Our target is a SWIM-type domain-containing protein from Pyrobaculum. The site we are looking at runs along an exposed strand, flanked by loops and helices that offer both aromatic and positively charged side chains.

Here is the target: MYCREAVKKALFALDREVFIETVERRGGWLLAICYVKSQSQPDFCYQVFLKIKLGTRYFVGHCECPDFKFRGGPCKHIVRAKVALREYLKIKKGVK

And here is our first lead, a minibinder of 64 residues: NQEEYEEFQRDVDDLLEVLPNASREAVEEILREIRRNGSVYVRVRDKDGTEYDGAIYDDPELAQ

Predicted starting complex, target first:
Amino acid sequence: MYCREAVKKALFALDREVFIETVERRGGWLLAICYVKSQSQPDFCYQVFLKIKLGTRYFVGHCECPDFKFRGGPCKHIVRAKVALREYLKIKKGVK
Amino acid sequence: NQEEYEEFQRDVDDLLEVLPNASREAVEEILREIRRNGSVYVRVRDKDGTEYDGAIYDDPELAQ
Repeated sequence: MYCREAVKKALFALDREVFIETVERRGGWLLAICYVKSQSQPDFCYQVFLKIKLGTRYFVGHCECPDFKFRGGPCKHIVRAKVALREYLKIKKGVK
Repeated sequence: NQEEYEEFQRDVDDLLEVLPNASREAVEEILREIRRNGSVYVRVRDKDGTEYDGAIYDDPELAQ
């Protein structure tokens, strides 16, 4: 989607490049929908989905970018979304 | 050593909660792949039957 639409949906943004639309706790899981600015396509953002099992150090990530879609491996957009989510959660807890 | 064995088994237990439909043996192989490559691609089926794909990442800071 265009990043300007991601900005309108965002409840949190990091560096004007990573936008968090939703964060939902569902039972023992934390679910987040994020958008990460493309470096190759001006004004375009990829959707990133994060699913975290609370109490563990593991998470599932999915991204719409070509790198993830074709190779199935980690992409930089998932890494950046995770960082933004961590910063958001620190602010929400009042720690930092 | 014993500490490494215990840490590995604890991480397997954590991943079983992330992948509840996988056998312990499969999760052990997934954990070894994560430690070697940083992540592993998976297809996940949730309890309601919803299927999706993603990569599982090890992030020690999530446990804090």

Every structure and every effect on binding described here is computed, not measured.

At the outset, the binder's second strand and the following loop pair with the target's backbone at R57, F59 and G61, while its first helix rests against target Y58.

## Variant 1

We begin with Y41E, D46A and A63L, which are expected to reduce affinity. In the current lead, binder Y41 lies against target F68 and G72, and binder D46 forms a salt bridge with target K51. Losing the ring and the bridge may explain the result, but the variant cannot be placed reliably.

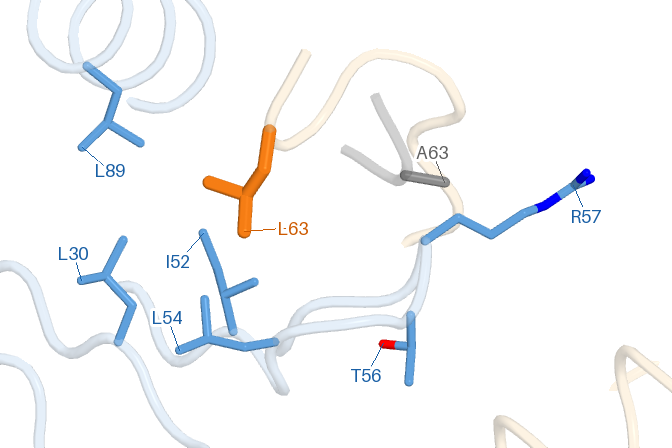
A63L, overlaid on the earlier pose near target I52, T56 and R57, with the old side chain gray, the new one orange and target residues blue. These views use one predicted model apiece and draw its polar contacts as dashes; the text follows the consensus of the predictions, so the two can differ.

## Variant 2

D14G, D46L and D59E are expected to reduce affinity sharply. Binder D14 normally touches target T56 and Y58, while binder D59 pairs with target K82 and R86. The new pose is uncertain, though glycine could loosen the helix and the longer glutamate could misplace its charge.

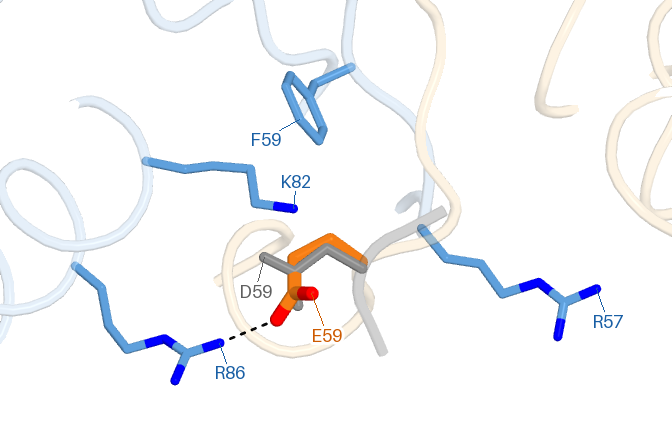
D59E beside target R57, F59, K82 and R86.

## Variant 3

With Y41R, D46E and A55T, we expect reduced affinity. Arginine trades the ring's packing against target F68 for a hydrogen bond to its backbone. Glutamate keeps the bridge to target K51, and threonine bonds to target G72. Meanwhile, the binder's first helix loses contacts with target R57 and Y58, which may outweigh those additions.

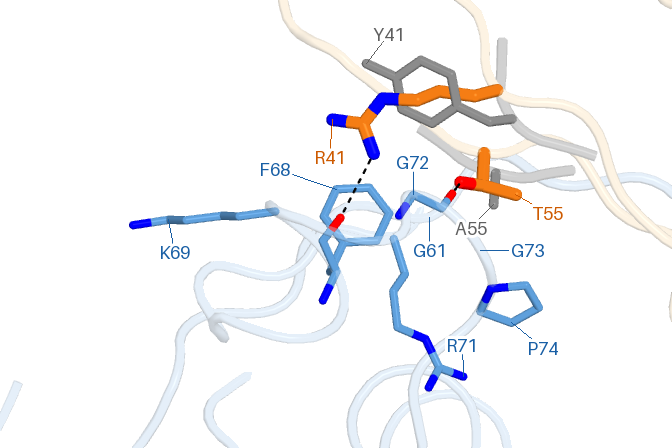
A55T and Y41R near target G61, F68, G72 and P74.

## Variant 4

Next come L31V, D53P and I56L, together expected to reduce affinity. Binder I56 sits against target Y58, whereas the other two positions only graze the target. We have no dependable new pose, but proline lacks a backbone hydrogen-bond donor and could disturb the pairing strand.

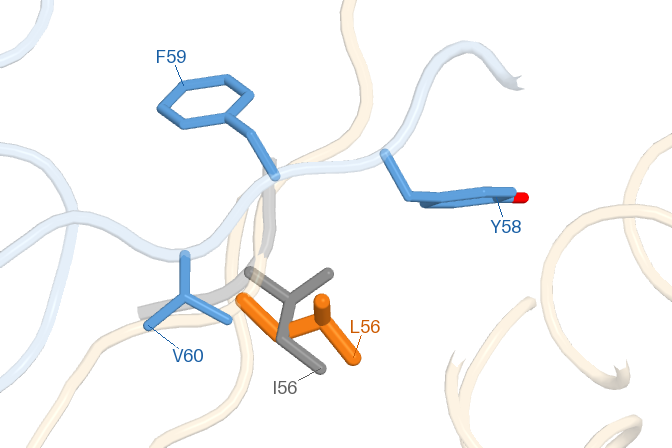
I56L beside target Y58, F59 and V60.

## Variant 5

For D14S, Y41E and Y57F, a large reduction in affinity is expected. Binder Y57 lies on target F59, P74 and I78, and phenylalanine preserves its ring. Suspicion therefore falls more on the other two edits, although the variant's placement is unresolved.

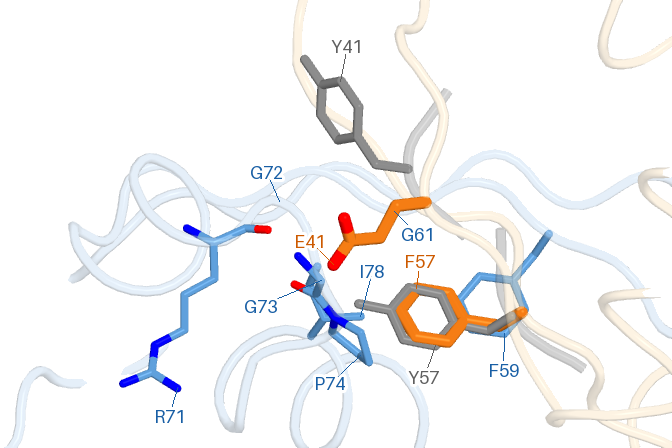
Y57F and Y41E near target F59, G72, P74 and I78.

## Variant 6

G54A, A55V and D59P are expected to reduce affinity greatly. Binder D59 makes a backbone hydrogen bond with target R57 as well as its salt bridges. Proline has neither the amide hydrogen nor the charge, a plausible cause that we cannot check without a trustworthy pose.

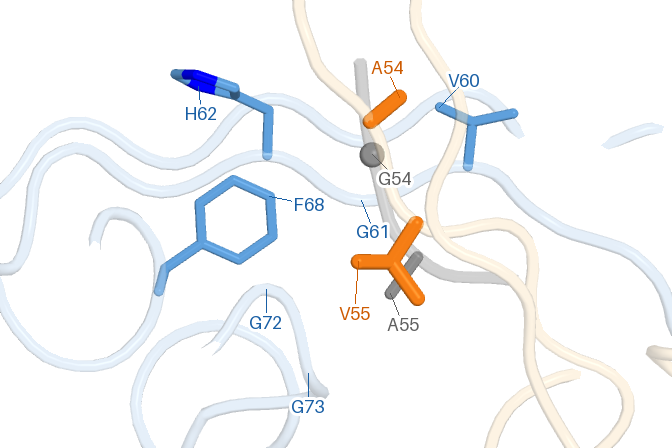
A55V and G54A near target V60, G61, H62 and F68.

## Variant 7

D11R, E17R and E25S are expected to enhance affinity. Binder residue 17 moves from touching target K53 to hydrogen bonding with the backbone of target L54, while residue 25 makes no lasting contact. Surprisingly, binder residue 11 gives up a salt bridge with target R57 and packs against it despite their like charges, with a backbone hydrogen bond to target Y58. Arginines can stack, which may offset the repulsion. All three edits enter the current lead.

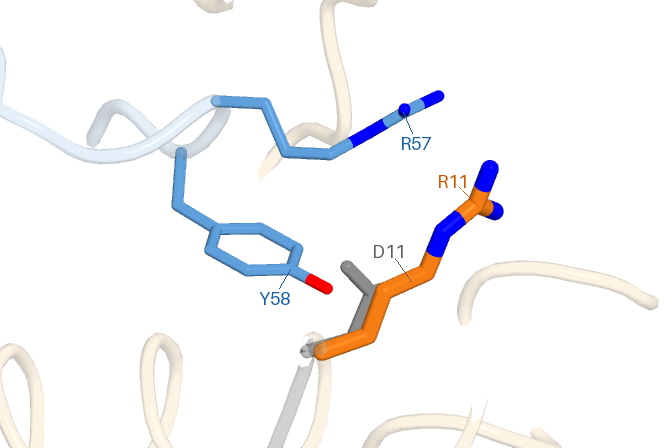
D11R beside target R57 and Y58.

## Variant 8

Now take L31M, D58L and D59P, where affinity is expected to fall steeply. Binder D58 and D59 form salt bridges with target R57 and K82, respectively. No convincing pose emerges, but removing both acids probably leaves this positive patch poorly matched.

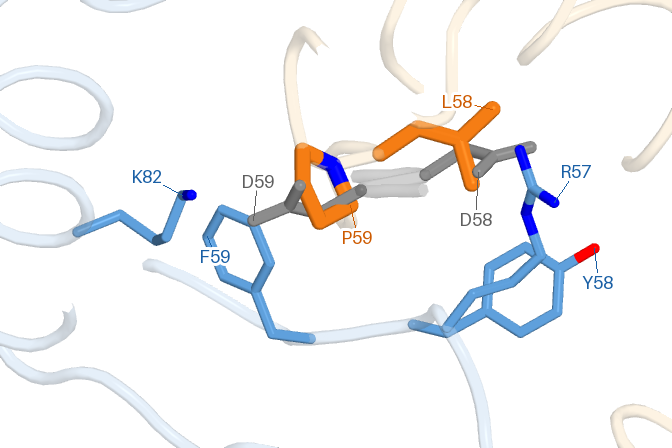
D59P and D58L, overlaid on the earlier pose near target R57, Y58, F59 and K82.

## Variant 9

The combination of L31A, V44I and A55T is expected to enhance affinity. Binder residue 55 keeps its backbone bond with target G61 and shifts its packing from target F68 to P74. The new isoleucine just brushes target V60. Binder I34 now reaches target Y58, perhaps because the smaller A31 lets the second helix settle. We carry all three edits forward, without knowing which matters most.

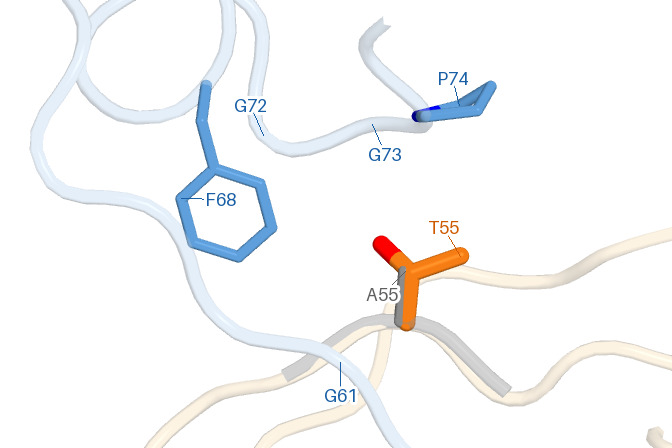
A55T near target G61, F68 and P74.

## Variant 10

R11D, E29R and G54A are expected to reduce affinity substantially. Aspartate restores the salt bridge with target R57 in place of arginine's packing, and the other two positions show no change in contacts. The contacts leave so large a drop unexplained; the lost packing or strain from replacing glycine could contribute.

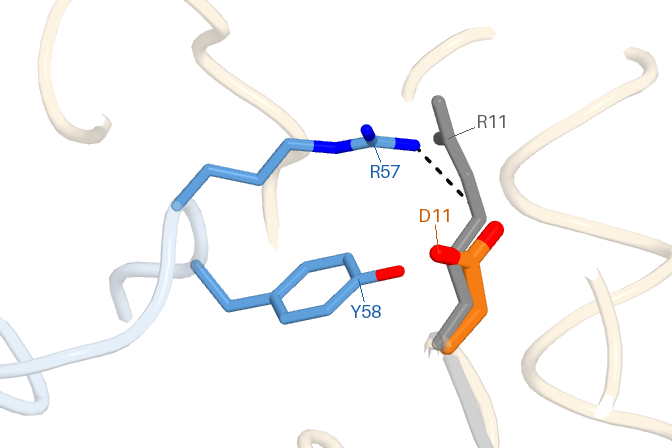
R11D beside target R57 and Y58.

## Variant 11

With R17D, G54I and L62E, expected affinity is much reduced. Binder residue 62 gains salt bridges with target K82 and R86 but leaves the hydrophobic target residues I52 and F59. The hydrogen bond to target L54 disappears too. Isoleucine reaches target V60, while binder Y41 comes off target F68. New charge pairs apparently cannot make up for these disturbances.

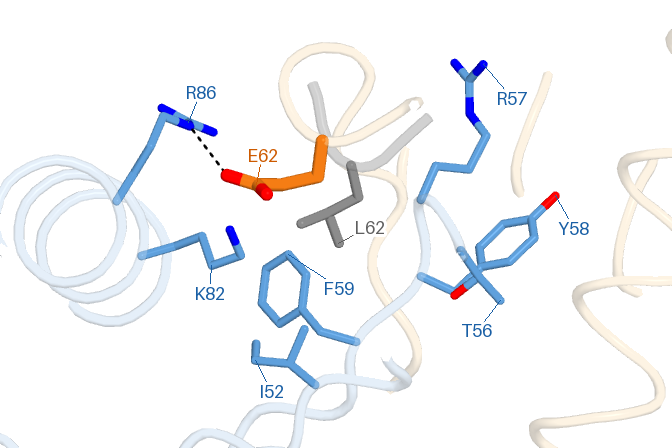
L62E among target I52, R57, F59, K82 and R86.

## Variant 12

S39W, Y57I and L62H are expected to leave affinity about the same. Tryptophan covers target G72, G73 and P74. Isoleucine retains the backbone bond and packing with target F59 but loses target I78, and histidine surrenders the leucine's packing. Gains and losses may cancel, and the current lead stays.

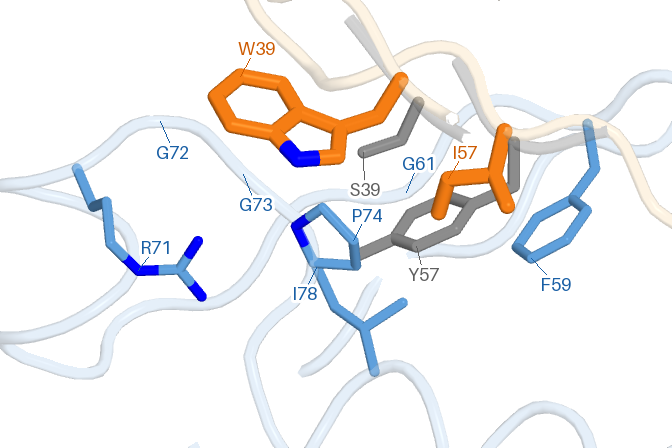
Y57I and S39W near target F59, G72, G73, P74 and I78.

## Variant 13

From D14I, Y41M and Y52Q, we expect a marked reduction in affinity. Isoleucine still touches target T56 and Y58, but methionine misses target F68 and glutamine loses the hydrogen bond to target K51. Binder R11 and R17 also lose their holds, so the damage may be spread across the interface.

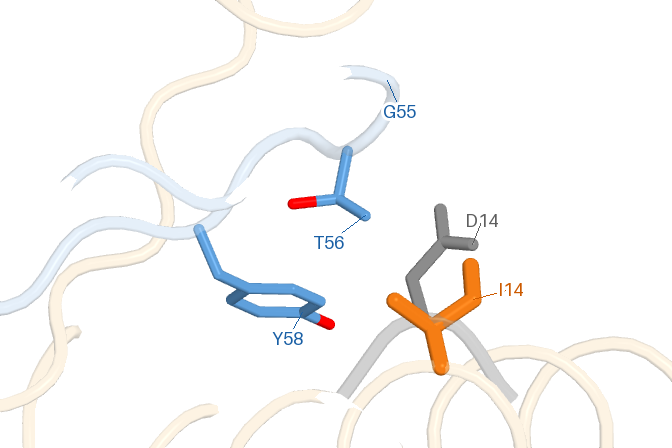
D14I beside target G55, T56 and Y58.

## Variant 14

R11D, Y41Q and D58L are expected to reduce affinity considerably. Target R57 gains a salt bridge from binder residue 11 but loses the one from residue 58. Glutamine fails to pack against target F68, again suggesting that an aromatic ring suits that spot.

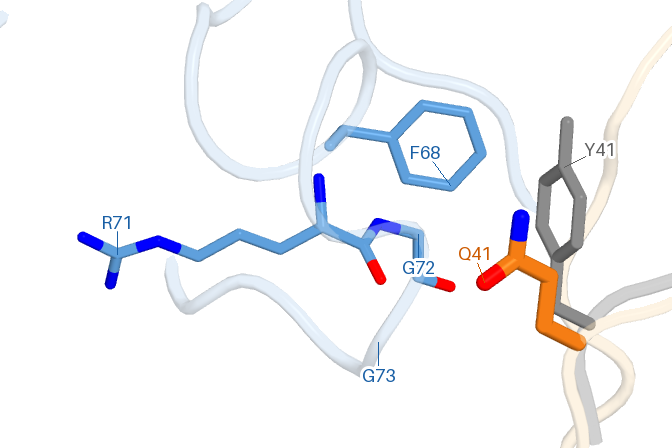
Y41Q near target F68, R71, G72 and G73.

## Variant 15

After R17E, I34V and T55A, expected affinity is essentially unchanged. The hydrogen bond to target L54 goes, binder residues 34 and 56 leave target Y58, and residue 55 turns from target P74 back to F68. Those lost contacts therefore look dispensable, at least in this combination. We keep the current lead.

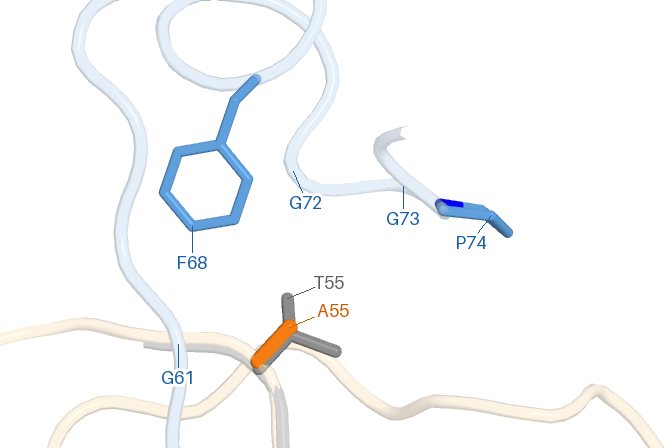
T55A near target G61, F68 and P74.

## Variant 16

L15I, D58P and D59M are expected to reduce affinity strongly. Isoleucine stays on target Y58, and methionine keeps the backbone bond with target R57 while reaching target I52. However, both aspartates' salt bridges vanish. Binder E7 and D14 now pair with target R57, which seems a poor substitute, and proline may also distort the strand.

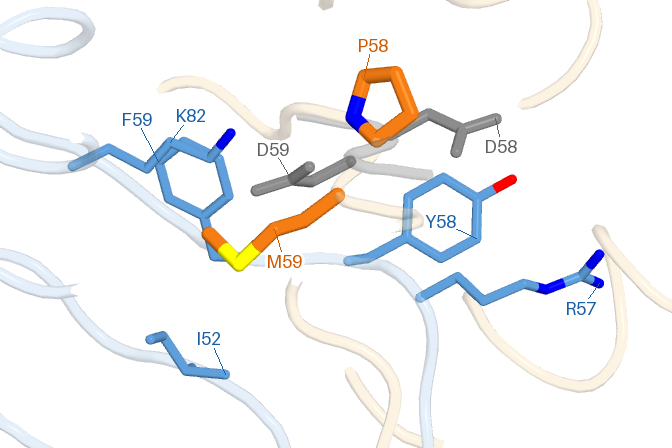
D59M and D58P among target I52, R57, Y58, F59 and K82.

## What this target wants

Our best design is variant 9, carrying D11R, E17R, E25S, L31A, V44I and A55T. Together, these are expected to enhance affinity greatly over the start.

Here is its sequence: NQEEYEEFQRRVDDLLRVLPNASRSAVEEIAREIRRNGSVYVRIRDKDGTEYDGTIYDDPELAQ

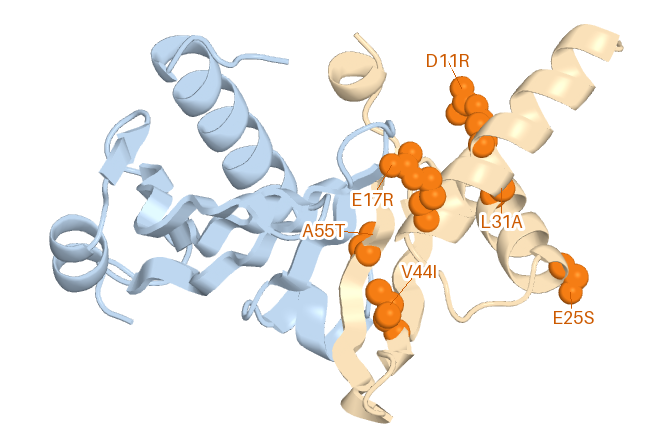
The final complex, with the target pale blue, the binder pale orange and side chains that differ from the start as orange spheres.

Because the edits always come in groups, our lessons about single positions are inferences. The predictions favor a binder whose residues 55, 57 and 59 pair with the backbone of target G61, F59 and R57. Alanine or threonine serves at binder position 55, with a hydrophobic side chain at 57 and aspartates at 58 and 59 facing target R57 and K82.

Around that strand, they favor binder Y41 against target F68, binder Y52 bonded to target K51, and binder D14 and L15 over target Y58. Arginine at binder position 11 fares better than the aspartate that charge alone would suggest.

They disfavor proline in or just after the pairing strand, anything larger than glycine at binder position 54, and giving up the ring at 41 or the aspartates at 14, 58 and 59.